Q: What surface of the target, a HIRAN domain-containing protein from Pseudomonadota, does this 72-residue minibinder cover?

Target: MRFLLTISLLCWLATAQAESIRVLVQNSPLAGSQYYAVGELWQEMKVGDGLDLFREPDNKHDRNAIRVEWRGHKLGYVPRAQNRAVAAAMDAGDRLTARVSSLSDNKNPWQRVAFEVFVEL

Starting binder: GNFDFSEFDDLLEEYGDEYGDSIREFIELVRNGGSLDEIIELAAFLDSVSEDLVYPFDSVIASLEAEEEEDQ

A: It covers the target's aromatic Tyr35 and Tyr36, a patch around Gly32, Gln34 and Trp110, and polar loops bearing His61 and Arg80, mostly with its second helix. All structures here are computed, and each substitution's effect is inferred from a prediction of the interface, not measured.

Q: How does E41D/I61V fare?

A: It ranks better and becomes the parent sequence. In helix 2, binder Glu41 sits near the target's Glu56, so the shorter aspartate may ease repulsion between like charges. In helix 3, Val61 keeps isoleucine's contact with target Tyr35. Either substitution could be responsible.

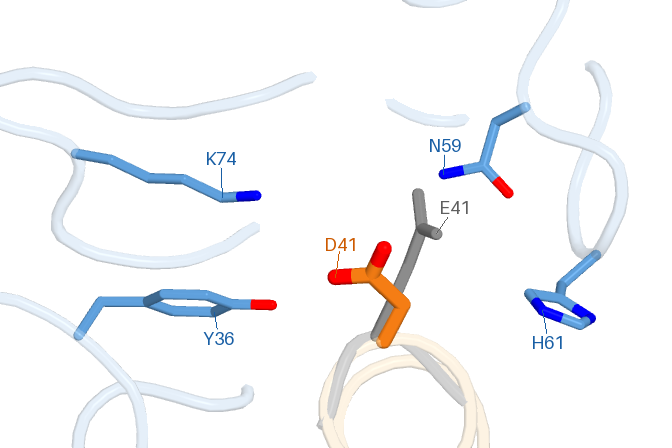
E41D, with the old side chain gray, the new one orange, and target Tyr36, Asn59, His61 and Lys74 blue. Only one of the repeated predictions is pictured each time, with dashes for its possible hydrogen bonds; the description keeps to bonds found in a majority of the models.

Q: What about E25Q/I40F/L42V?

A: This mutant ranks worse. Binder Ile40 rests against target Tyr35 and Tyr36, whereas phenylalanine meets only Tyr35, perhaps a poorer fit. Gln25 and Val42 touch target His61 much as their predecessors do, though neither is cleared of blame.

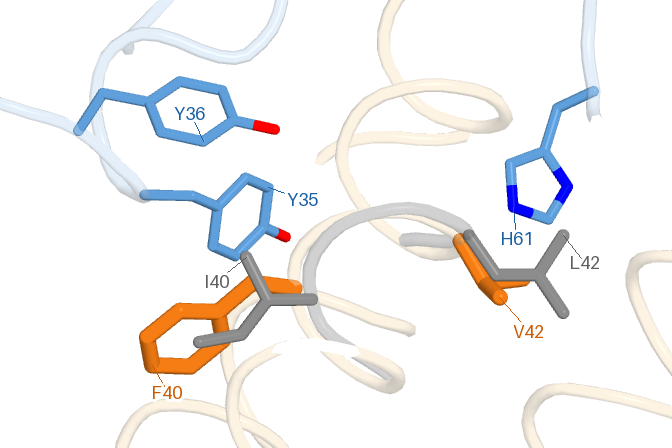
I40F and L42V beside target Tyr35, Tyr36 and His61.

Q: And F45Y/F57I?

A: The rank is about the same, so the parent sequence stays. Binder Tyr45 lies against target His61, Asp62 and Arg80 just as phenylalanine does, suggesting that either ring fits. Position 57 only grazes target Tyr35 in both versions.

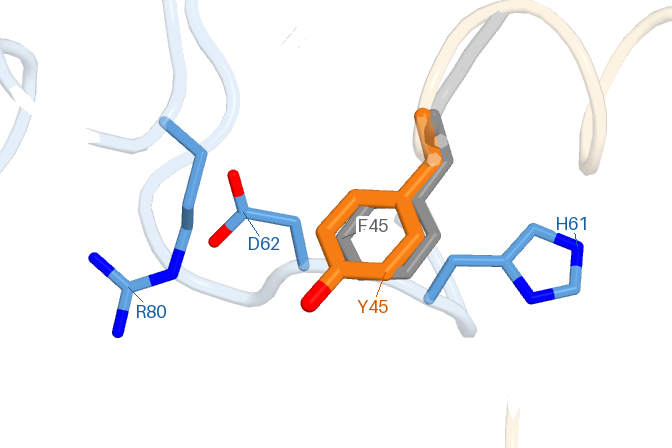
F45Y with target His61, Asp62 and Arg80.

Q: What does G1S/R24Y do?

A: It leaves the rank essentially unchanged and is not kept. Neither the binder's first residue nor position 24 in helix 1 has a lasting contact with the target, before or after.

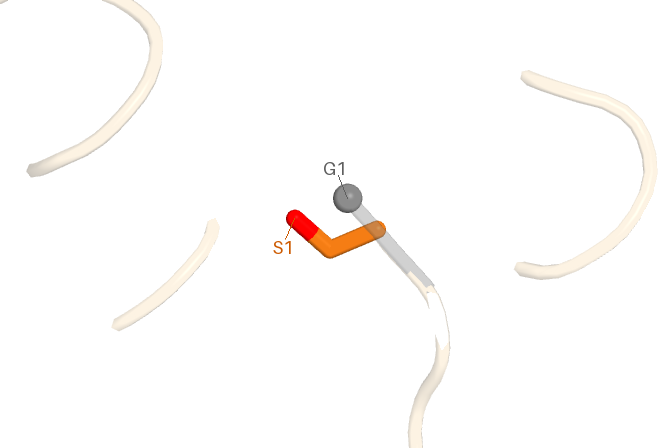
G1S, with no target residue near enough to draw.

Q: How about D47H/S48D?

A: It ranks far worse, and the binder can no longer be placed reliably. In the parent sequence, Asp47 of helix 2 hydrogen-bonds to target Gln34, Trp110 and the Gly32 backbone, while Ser48 pairs backbone to backbone with target Arg80. A bulky histidine probably cannot reproduce the carboxylate's network, but the new charge at 48 may also hurt.

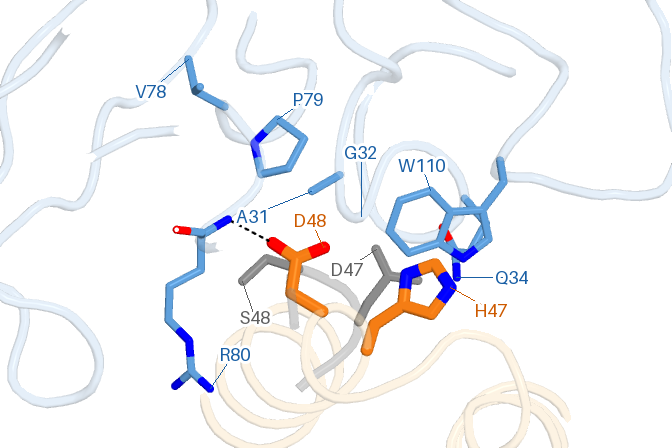
D47H and S48D among target Gly32, Gln34, Pro79, Arg80 and Trp110.

Q: Where does A43M/Y55L land?

A: About level with the parent sequence, which is retained. Met43 leans on target Tyr35 as alanine does. In the binder's loop, Leu55 gives up tyrosine's contact with target Pro109 and its hydrogen bond to the Lys107 backbone. New helix 1 contacts with target Lys60 and His61 may compensate.

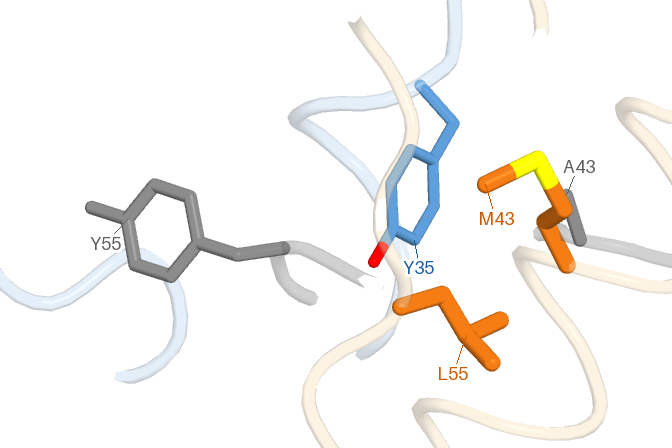
Y55L and A43M near target Tyr35, with the old binder laid onto the new pose.

Q: What happens with E51K/F57D?

A: The mutant ranks far lower, with no dependable predicted placement. The binder's loop residue Glu51 normally hydrogen-bonds to target Asn108 and lies against Trp110, and reversing its charge may disrupt that. Asp57 could also destabilize helix 3 by replacing a hydrophobic ring with a charge.

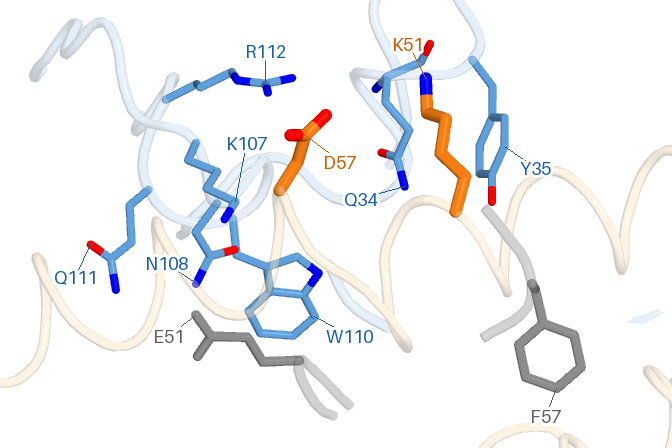
E51K and F57D laid onto the earlier design's pose, near target Tyr35, Asn108, Trp110 and Arg112.

Q: And D37E/V49Y/E65R?

A: It ranks far better and becomes the parent sequence, retaining E41D/I61V. All three binder positions previously had little or no contact. Now Glu37 forms a salt bridge with target Lys74, Tyr49 lies against target Arg80 and hydrogen-bonds to the His61 backbone, and Arg65 hydrogen-bonds to the target's Tyr35 backbone. Longer side chains seem to bring new partners within reach of helices 2 and 3, though their shares cannot be separated. Helix 1 also engages target Lys60 and His61.

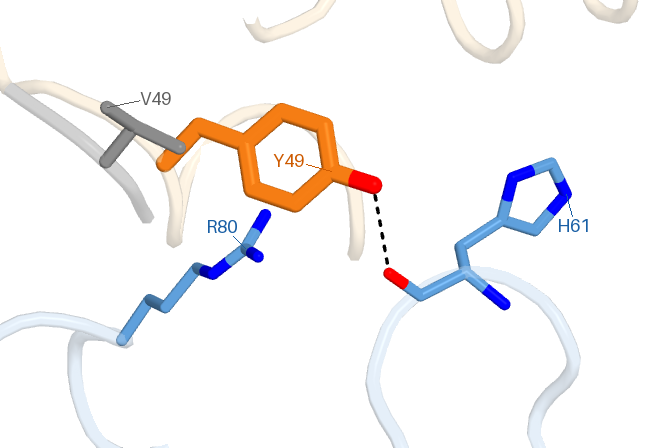
V49Y beside target His61 and Arg80.

Q: How does I40W/S50V compare?

A: It ranks far worse, and the prediction settles on no trustworthy complex. Tryptophan may be too large for the spot where binder Ile40 meets target Tyr36. Ser50 only brushes target Trp110, but a branched valine could distort the binder's loop.

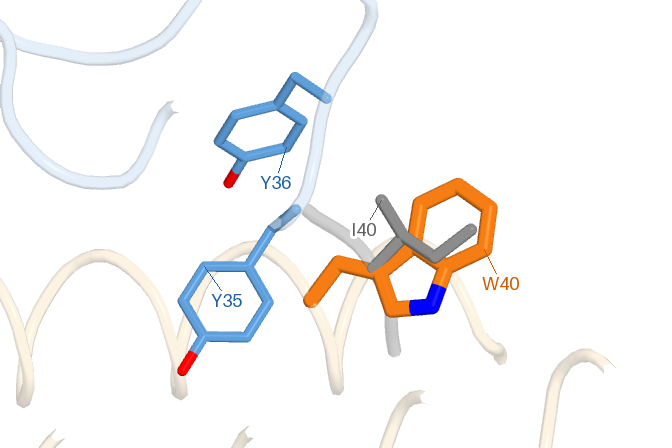
I40W next to target Tyr35 and Tyr36.

Q: What of A43L/D47A?

A: This one also ranks far lower, with its position on the target uncertain. Alanine cannot make binder Asp47's side-chain hydrogen bonds. That seems likelier to be the cause than Leu43 crowding target Tyr35, since methionine was accommodated at 43 in an earlier mutant.

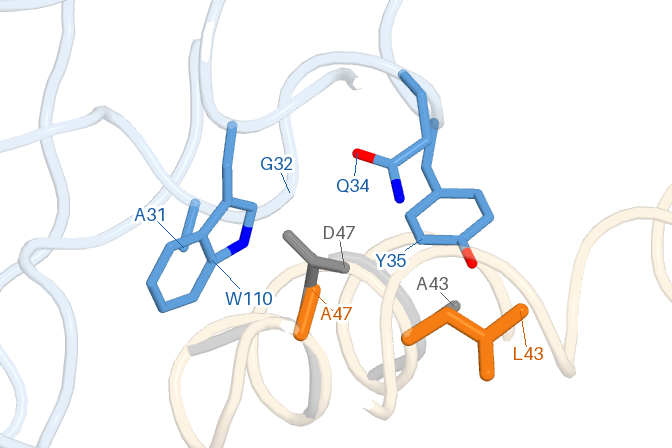
D47A and A43L with target Ala31, Gly32, Gln34, Tyr35 and Trp110.

Q: And S48D/Y49F/E51I?

A: Far worse in rank. Lacking the hydroxyl, binder Phe49 loses the hydrogen bond to target His61 and scarcely reaches Arg80. Ile51 still touches target Trp110 but cannot hydrogen-bond to Asn108. Asp48 adds contacts around target Pro79 and Trp110, yet these do not rescue the mutant.

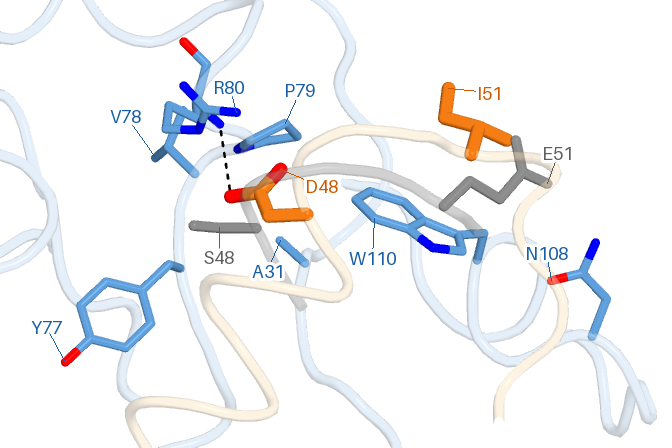
S48D and E51I near target Pro79, Arg80, Asn108 and Trp110.

Q: What is predicted for E25I/E51Y?

A: It ranks far below the parent sequence. Binder Ile25 stays against target His61 but forfeits the salt bridge to Lys60. Likewise, Tyr51 stays against target Trp110 but drops the hydrogen bond to Asn108. Nonpolar contact apparently does not replace what these glutamates supply together.

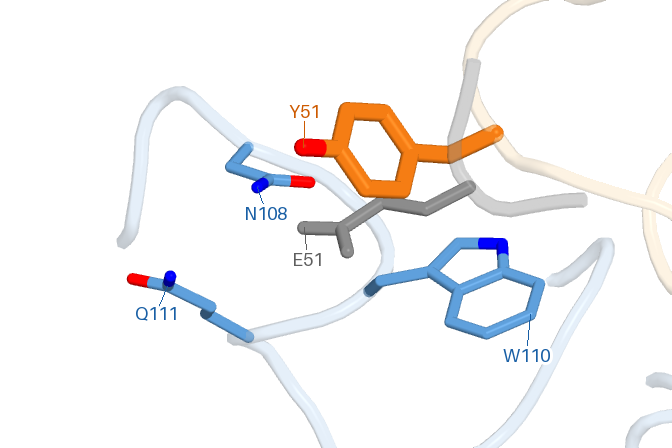
E51Y with target Asn108, Trp110 and Gln111.

Q: How does Y49V/Y55E/R65A do?

A: It ranks much worse. The short Val49 and Ala65 lose the hydrogen bonds to the target backbone at His61 and Tyr35, and helix 1 contacts fall away too. Binder position 55 has no stable contact either way. This supports a role for Tyr49, Arg65 or both, without isolating either.

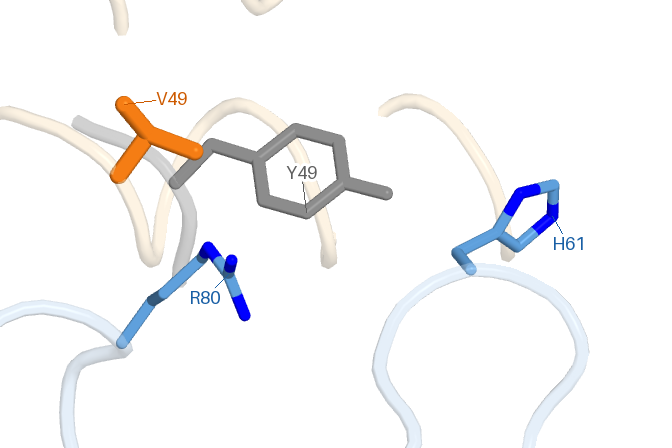
Y49V beside target His61 and Arg80.

Q: What about F45L/D47G/Y49E?

A: The result is a far lower rank. Binder Phe45 spans target Asn59, His61, Asp62 and Tyr77, while leucine reaches only Asp62 and Tyr77. Gly47 abandons aspartate's hydrogen bonds and may loosen the helix. Glu49 gains a salt bridge to target Arg80 but loses the bond to His61.

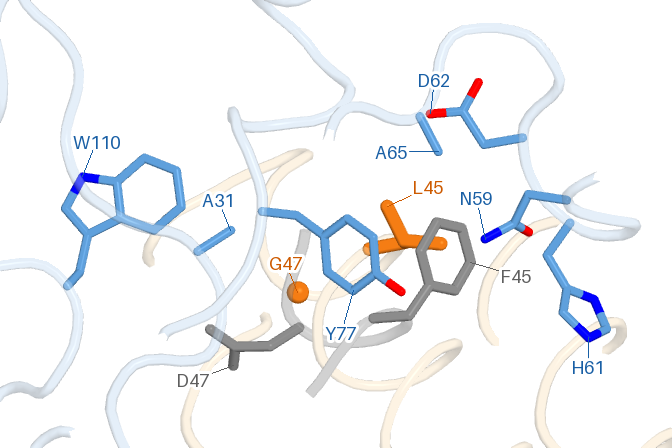
F45L and D47G amid target Ala31, His61, Asp62, Tyr77 and Trp110.

Q: And D41F/F45L?

A: That pair ranks far worse. The binder loses Asp41's hydrogen bond to target Tyr36 and salt bridge to Lys74. Phe41 takes over the patch Phe45 held, and Leu45 moves to target Arg80, suggesting that the binder shifts to fill this site at the expense of other contacts.

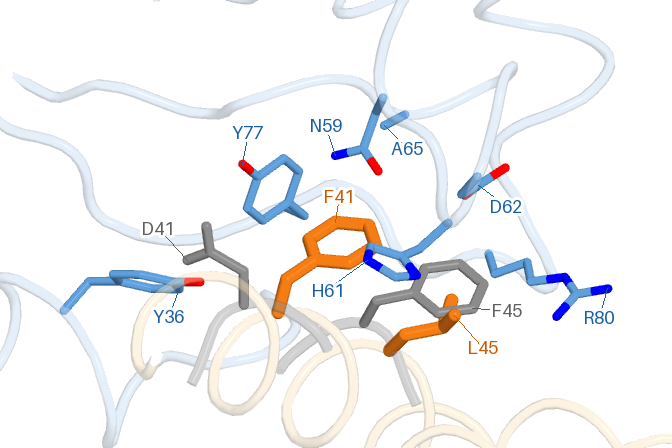
D41F and F45L near target Tyr36, His61, Tyr77 and Arg80, with the old binder laid onto the new pose.

Q: Where does Y19E/V61Q come out?

A: Far lower, even though Glu19 in helix 1 makes a salt bridge with target Arg80, which tyrosine only skims. Binder Gln61 still meets target Tyr35, but a polar amide may suit that ring less than valine or isoleucine. Binder Asp47 also loses its bond to target Gln34. The contacts do not fully explain so large a drop.

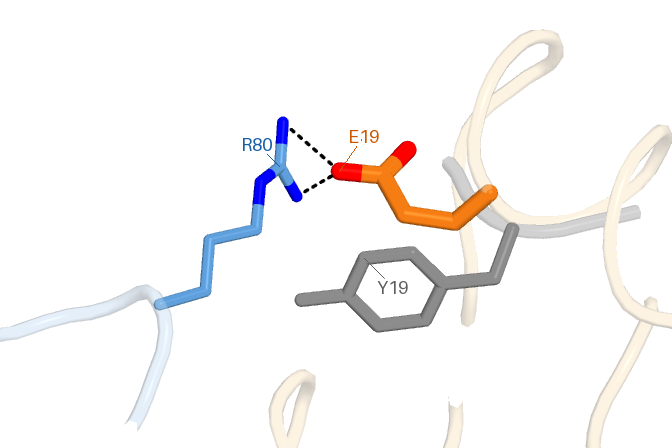
Y19E and target Arg80.

Q: What does F45V/D47Y/F57Y give?

A: A worse rank. Binder Val45 keeps target His61 and Tyr77 but loses Asn59 and Asp62. Tyr47 still hydrogen-bonds to target Trp110, though no longer to Gly32 or Gln34. Position 57 remains at the fringe of target Tyr35.

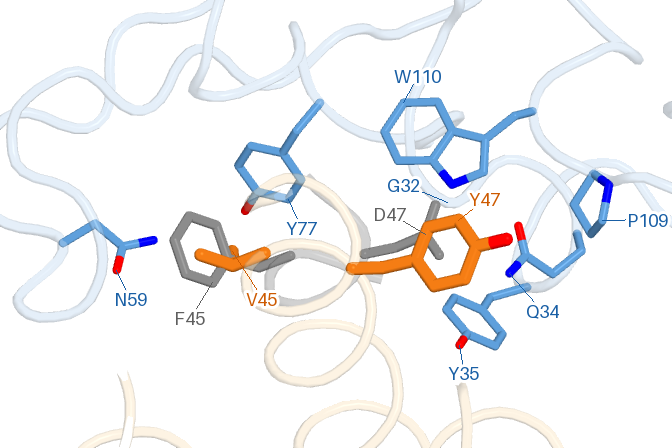
D47Y and F45V with target Gly32, Gln34, Asn59, Tyr77 and Trp110.

Q: And F45L/D47S?

A: It ranks lower. Binder Leu45 covers less than phenylalanine, and Ser47 keeps hydrogen bonds to target Gly32 and Trp110 but not Gln34. That partial network may be why it falls less than F45L/D47G/Y49E, although it also retains Tyr49.

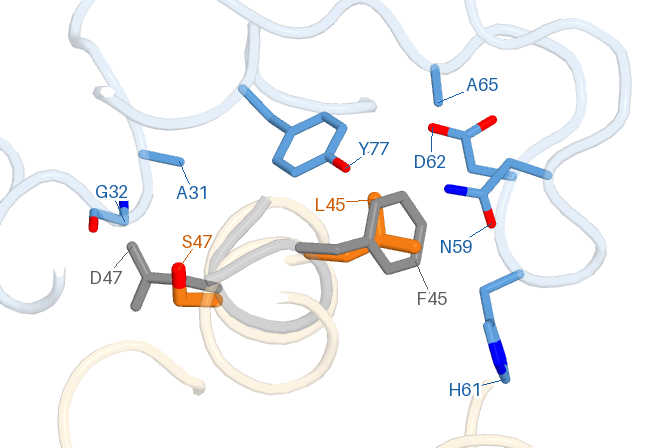
D47S and F45L near target Ala31, Gly32, His61 and Tyr77.

Q: Which design ranks highest overall?

A: The one carrying D37E/E41D/V49Y/I61V/E65R, which ranks far better than the start and has a confidently predicted interface.

Its sequence: GNFDFSEFDDLLEEYGDEYGDSIREFIELVRNGGSLEEIIDLAAFLDSYSEDLVYPFDSVVASLRAEEEEDQ

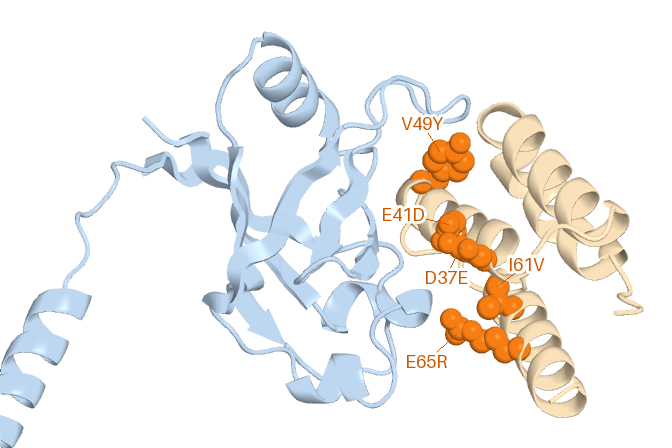
The final complex, with the target pale blue, the binder pale orange, and side chains that differ from the start as orange spheres.

Q: So what does this target want from a binder?

A: The predictions favor a helix with aspartate at 47 to hydrogen-bond to target Gly32, Gln34 and Trp110, and an aromatic ring at 45 against target His61 and Asp62. They favor Glu37 and Asp41 facing target Lys74, Glu25 facing target Lys60, and Glu51 beside target Asn108. Long hydrogen-bond donors, Tyr49 and Arg65, reach the target backbone, while modest hydrophobic residues at binder positions 40, 43, 44 and 61 cover target Tyr35 and Tyr36.

They disfavor large rings at binder positions 40 and 41, smaller aliphatic residues at 45, aspartate in place of Ser48, and loss of the polar contacts at 47, 49 and 51. A new salt bridge to target Arg80 does not make up for losses elsewhere. Since every mutant combines substitutions, each preference for a single position remains an inference.